# Variants of a minibinder against phage T7 protein 5.3

The target was protein 5.3 from Escherichia phage T7.

Target sequence: MNERHLTGAASEMLVAYKFTKAGYTVYYPMLTQSKEDLVVCKDGKFSKVQVKTATTVQTNTGDAKQVRLGGCGRSEYKDGDFDILAVVVDEDVLIFTWDEVKGKTSMCVGKRNKGIKL

Starting binder sequence: MASLEEIRREFLRLAERAAKRPNMTATFARNILTGRPAALIEIRRPGRNETYFFEGEFDEVARLVREVLERN

Computed backbone of the complex, before any changes:
């Protein structure tokens, strides 16, 4: 049983729900080679969305919520891969622009990187 | 009407054609509420970017995407 596949699917469904409730039209990519997980549209503007589920990591000052965006000092993403990063934290969705996340290999969310709650 | 496998195969061929262009991206998708096929094509040009969006029946979306690829 692969819990990571189920958790990822649930996160994408939550993000789609939150965007729909916020008045967006939501599209699921049909091809597996797409980097983005969703496309959303509002007021004629399209945005490619990447979904990540935050995980709890231990720090010197307690637990933090983190997303991984790359490894070995290199970001996994390039310009044009997505416009919005949607981060699932528990049952909340925090959104970040590409400019806010480009070049990062990881990000702690909530306190230092608040994003916008969707 | 084309089968689901034929639709996916045609969209994959169109996506591969778009991917040969470094200034172009193509996303093939379905509307989550209606299930209708859709395509988003972004073309990056100096001084301006172009976006094409089509939603509708598979044959119509595929035809419109092909026309964009042939003109660009």

All structures and outcomes were computed rather than measured, so each effect on binding should be read as a prediction.

## A29M

Binder A29, on the first strand, rested against target Y27. Against the starting design, A29M likely won on binding and became the baseline. Methionine kept that contact and reached target V39, suggesting that its longer side chain covered more hydrophobic surface.

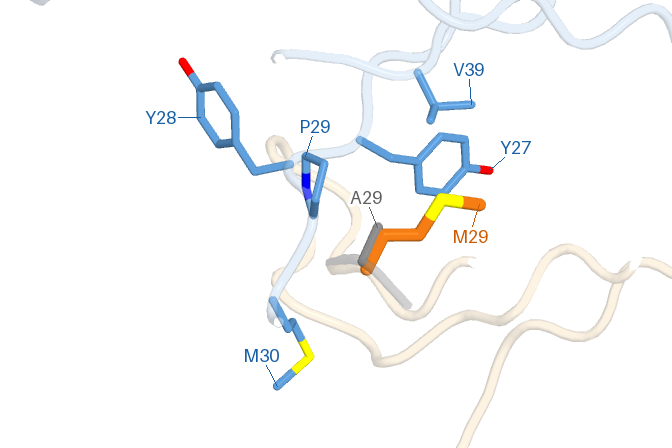
A29M near target Y27 and V39, with the old side chain gray, the new one orange and target residues blue. These views use one predicted model apiece and draw its polar contacts as dashes; the description keeps to bonds found in a majority of the models.

## T27Q and M29I

Binder T27 hydrogen-bonded to target E36, while M29 lay against target Y27 and V39. Predicted affinity after both swaps was essentially unchanged, and the baseline stood. Glutamine traded the hydrogen bond for contact with target K48. Isoleucine kept methionine's partners and added target Y28, perhaps providing comparable packing.

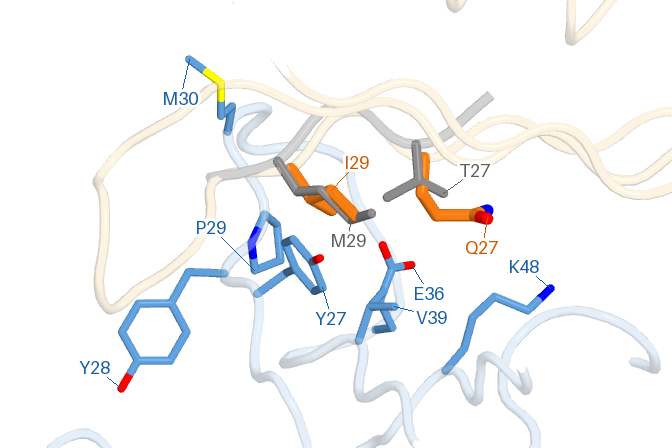
T27Q and M29I near target Y27, E36, V39 and K48.

## L4E and T27I

Binder L4, on the first helix, grazed target M30, and T27 bonded to target E36. With L4E and T27I, the modeled complex seemed more tightly bound, and both were carried forward. E4 remained peripheral, while I27 packed against target E36, V39 and K48. That packing may have contributed, but neither swap was tested alone.

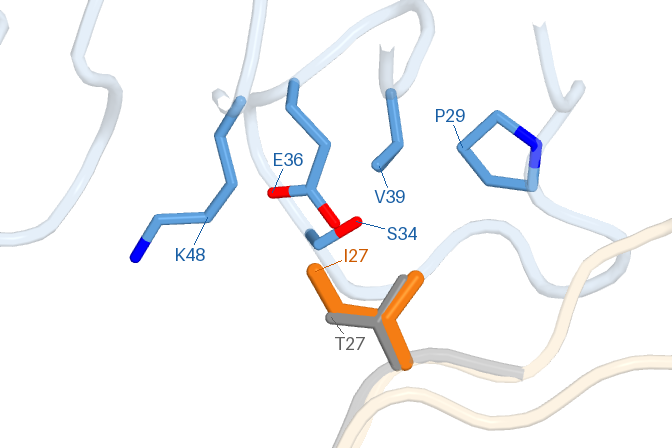
T27I near target E36, V39 and K48.

## I27S

Serine replaced binder I27, which touched target E36, V39 and K48. The change seemed to do little to predicted binding and was not retained. A hydrogen bond to target E36 possibly offset the lost packing, although threonine had made that bond too, so the contacts did not fully explain this position's preferences.

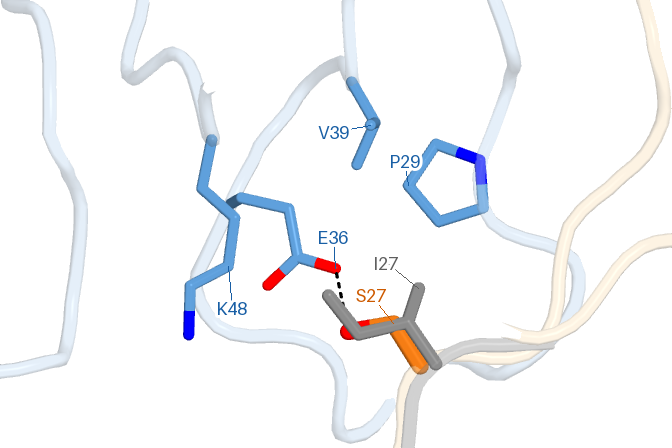
I27S near target P29, E36, V39 and K48.

## N23D

Binder N23 sat in a loop without persistent target contact. Against the baseline, N23D likely tied on binding and was set aside. Aspartate found no lasting partner either, probably leaving its charge with little influence.

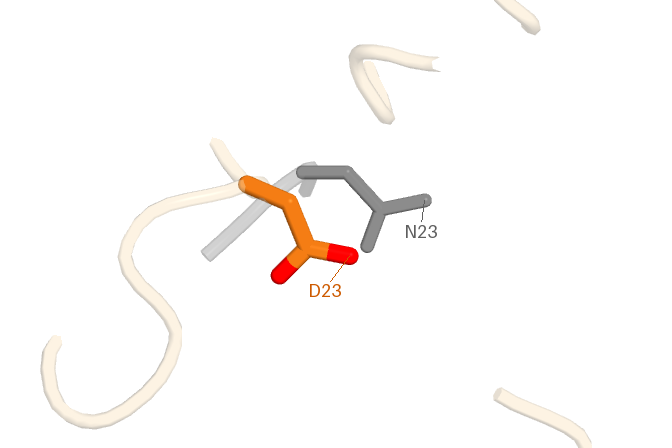
N23D, with no target residue close enough to show.

## I32G

Binder loop residue I32 formed a backbone hydrogen bond with target V26 and leaned on target V26, Y27 and Y28. Computed affinity following I32G turned out about the same, and the baseline stayed. Glycine lost the packing but preserved the bond, suggesting that the side chain was dispensable here.

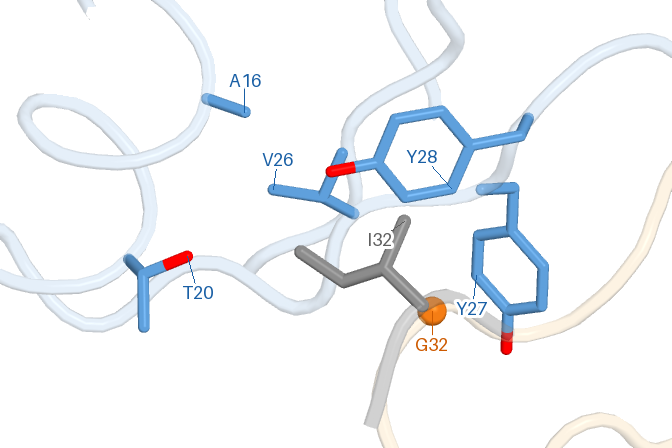
I32G near target V26, Y27 and Y28.

## F28E and R30Y

Binder F28 and R30, on the first strand, made backbone hydrogen bonds with target M30 and Y28 and packed against target L31 and M30, respectively. With F28E and R30Y, the modeled complex seemed far more loosely bound, and neither was kept.

Both bonds survived, but E28 lost contact with target L31, and binder R8 and F11 disengaged from target M30. A charge probably suited this nonpolar loop poorly, though the tyrosine, now also packed against target Y28, may have shared responsibility.

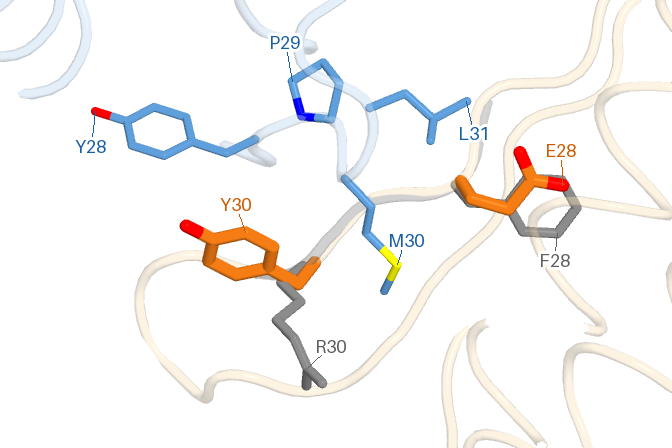
F28E and R30Y near target Y28, M30 and L31.

## M29L and I32Y

Binder M29 touched target Y27 and V39, and I32 lay along target V26 through Y28. The M29L and I32Y swaps seemed to make little difference to predicted binding, leaving the baseline in place. Leucine retained methionine's partners and added target Y28, while tyrosine left target Y27 and reached target A16 and L38. The wider reach apparently brought no net benefit.

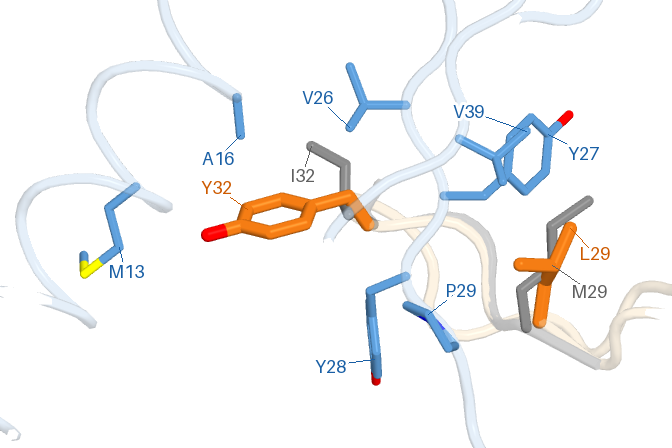
M29L and I32Y near target A16, V26, Y28 and V39.

## T25E, I32A and L64R

Binder T25, on the first strand, and L64, on the second helix, lacked stable target contacts, whereas I32 covered target V26 through Y28. Against the baseline, the combination of T25E, I32A and L64R likely won slightly on binding and became the new baseline.

E25 formed a salt bridge with target K48, albeit near the like-charged target E36. A32 kept the backbone bond and still touched target V26 and Y28, while R64 remained unengaged. The bridge plausibly supplied the small gain, but no variant isolated it.

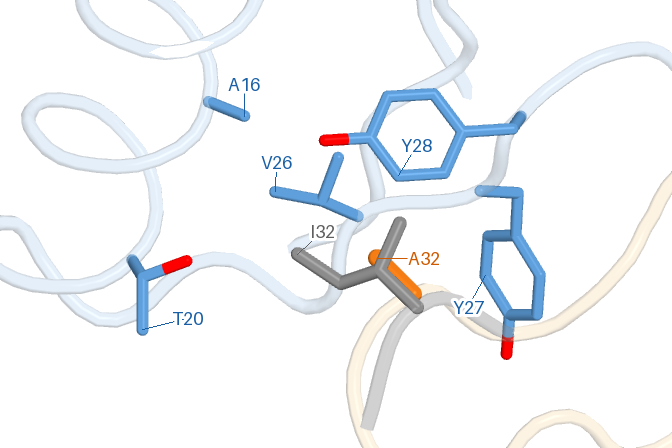
I32A near target V26, Y27 and Y28.

## M29V and R30P

Binder M29 contacted target Y27 and V39, while R30 paired with target Y28 and rested on target M30. Predicted affinity following M29V and R30P turned out much lower, and both were dropped.

Valine added target Y28 and P29, and proline kept arginine's contacts, but binder I27 lost target E36 and V39, and binder F28 lost target L31. Proline restricts the backbone and lacks an amide hydrogen, so it may have distorted the strand, although valine's role was unresolved.

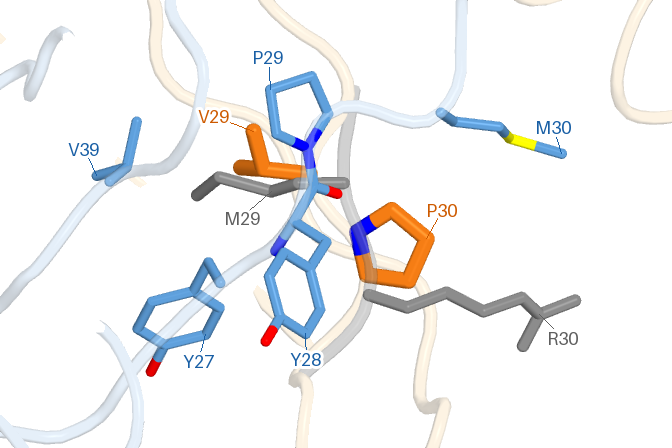
M29V and R30P near target Y27, Y28, M30 and V39.

## F28V and A32G

Binder F28 lay against target L31, and A32 against target V26 and Y28. With F28V and A32G, the modeled complex seemed more loosely bound, so the baseline held. Both backbone bonds persisted and valine still touched target L31, while glycine lost alanine's packing. Because glycine had been tolerated there earlier, removal of the phenyl ring was the likelier cause.

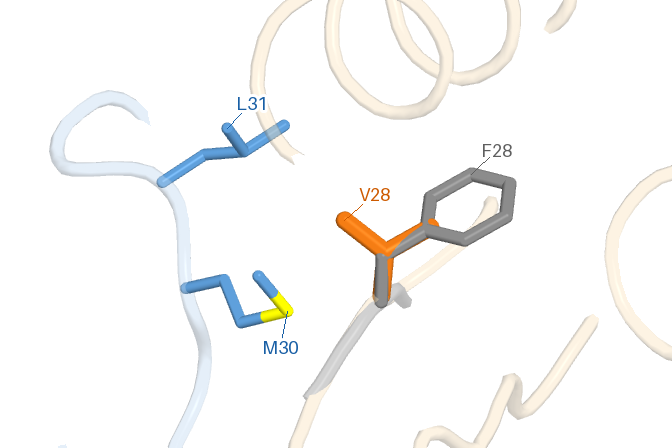
F28V near target M30 and L31.

## F11Y, R30T and A38L

Binder F11, on the first helix, and R30 both touched target M30, while A38, on the second strand, met target Y27. Together, F11Y, R30T and A38L seemed to hurt predicted binding greatly and were discarded.

All three positions kept their partners, and leucine added target F46. However, binder F53, F28 and I27 lost target Y27, L31 and V39, respectively. The larger leucine may have crowded the interface, but the swaps' effects could not be separated.

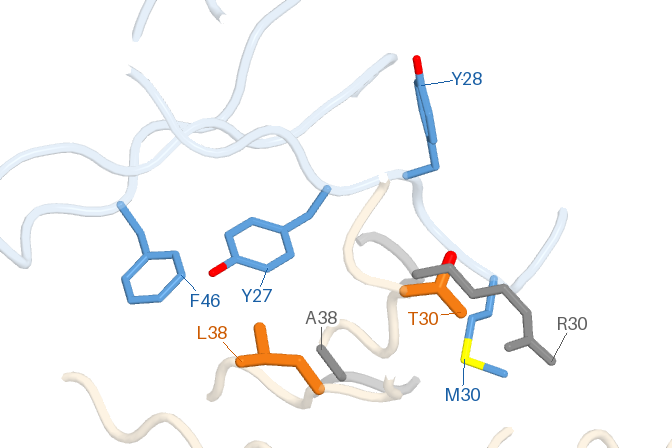
R30T and A38L near target Y27, M30 and F46.

## F28W and M29L

Binder F28 contacted target L31, and M29 spanned target Y27 and V39. Against the baseline, F28W with M29L likely lost on binding by a wide margin and was not adopted. Those contacts persisted, but binder R8 lost its hydrogen bond to the backbone of target M30. Leucine had appeared in a neutral variant, which pointed tentatively to tryptophan's bulk.

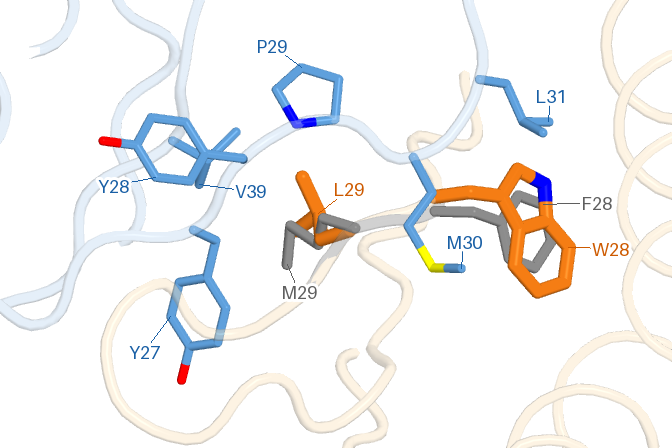
F28W and M29L near target Y27, M30, L31 and V39.

## E25S, I27T and R64K

Binder E25 bridged to target K48, I27 touched target E36, V39 and K48, and R64 had no regular target partner. Computed affinity following E25S, I27T and R64K turned out lower, and the baseline remained.

Serine only brushed target K48, threonine bonded to target E36 and touched target P29, and lysine made no lasting contact. Losing the E25 bridge and restoring threonine plausibly undid earlier gains, even though binder E42 now paired with target K48.

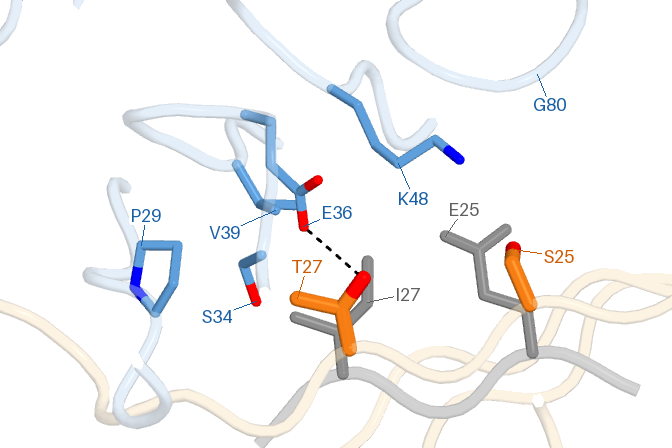
E25S and I27T near target P29, E36 and K48.

## L4E, T25E, T27I, A29M, I32A and L64R combined

The best design carried these six swaps. It was predicted to bind far better than the start, and its interface was modeled with confidence.

Final binder sequence: MASEEEIRREFLRLAERAAKRPNMEAIFMRNALTGRPAALIEIRRPGRNETYFFEGEFDEVARRVREVLERN

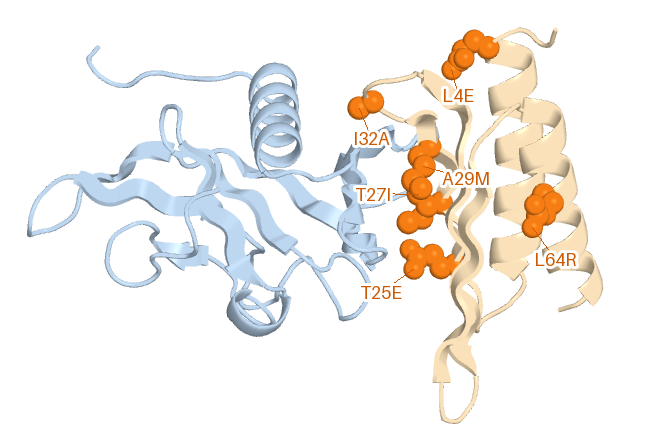
The final complex, with the target pale blue, the binder pale orange and side chains differing from the start as orange spheres.

The predictions favored a binder that paired with the target's backbone, with binder positions 28, 30 and 32 bonded to target M30, Y28 and V26. They preferred phenylalanine at 28 against target L31, and a sizable hydrophobic residue such as methionine at 29 over target Y27 and V39. Around this strand, binder R8, F11 and R30 engaged target M30, while binder N31, A38, L40, F53 and E55 covered the patch formed by target Y27 and F46.

Isoleucine and serine served comparably at binder position 27, glutamate at 25 possibly helped through target K48, and position 32 tolerated residues from glycine to tyrosine. The predictions disfavored variants with glutamate, valine or tryptophan at 28, those with tyrosine, proline or threonine at 30, and the one that also carried F11Y and A38L, although each of these swaps was tested only alongside others.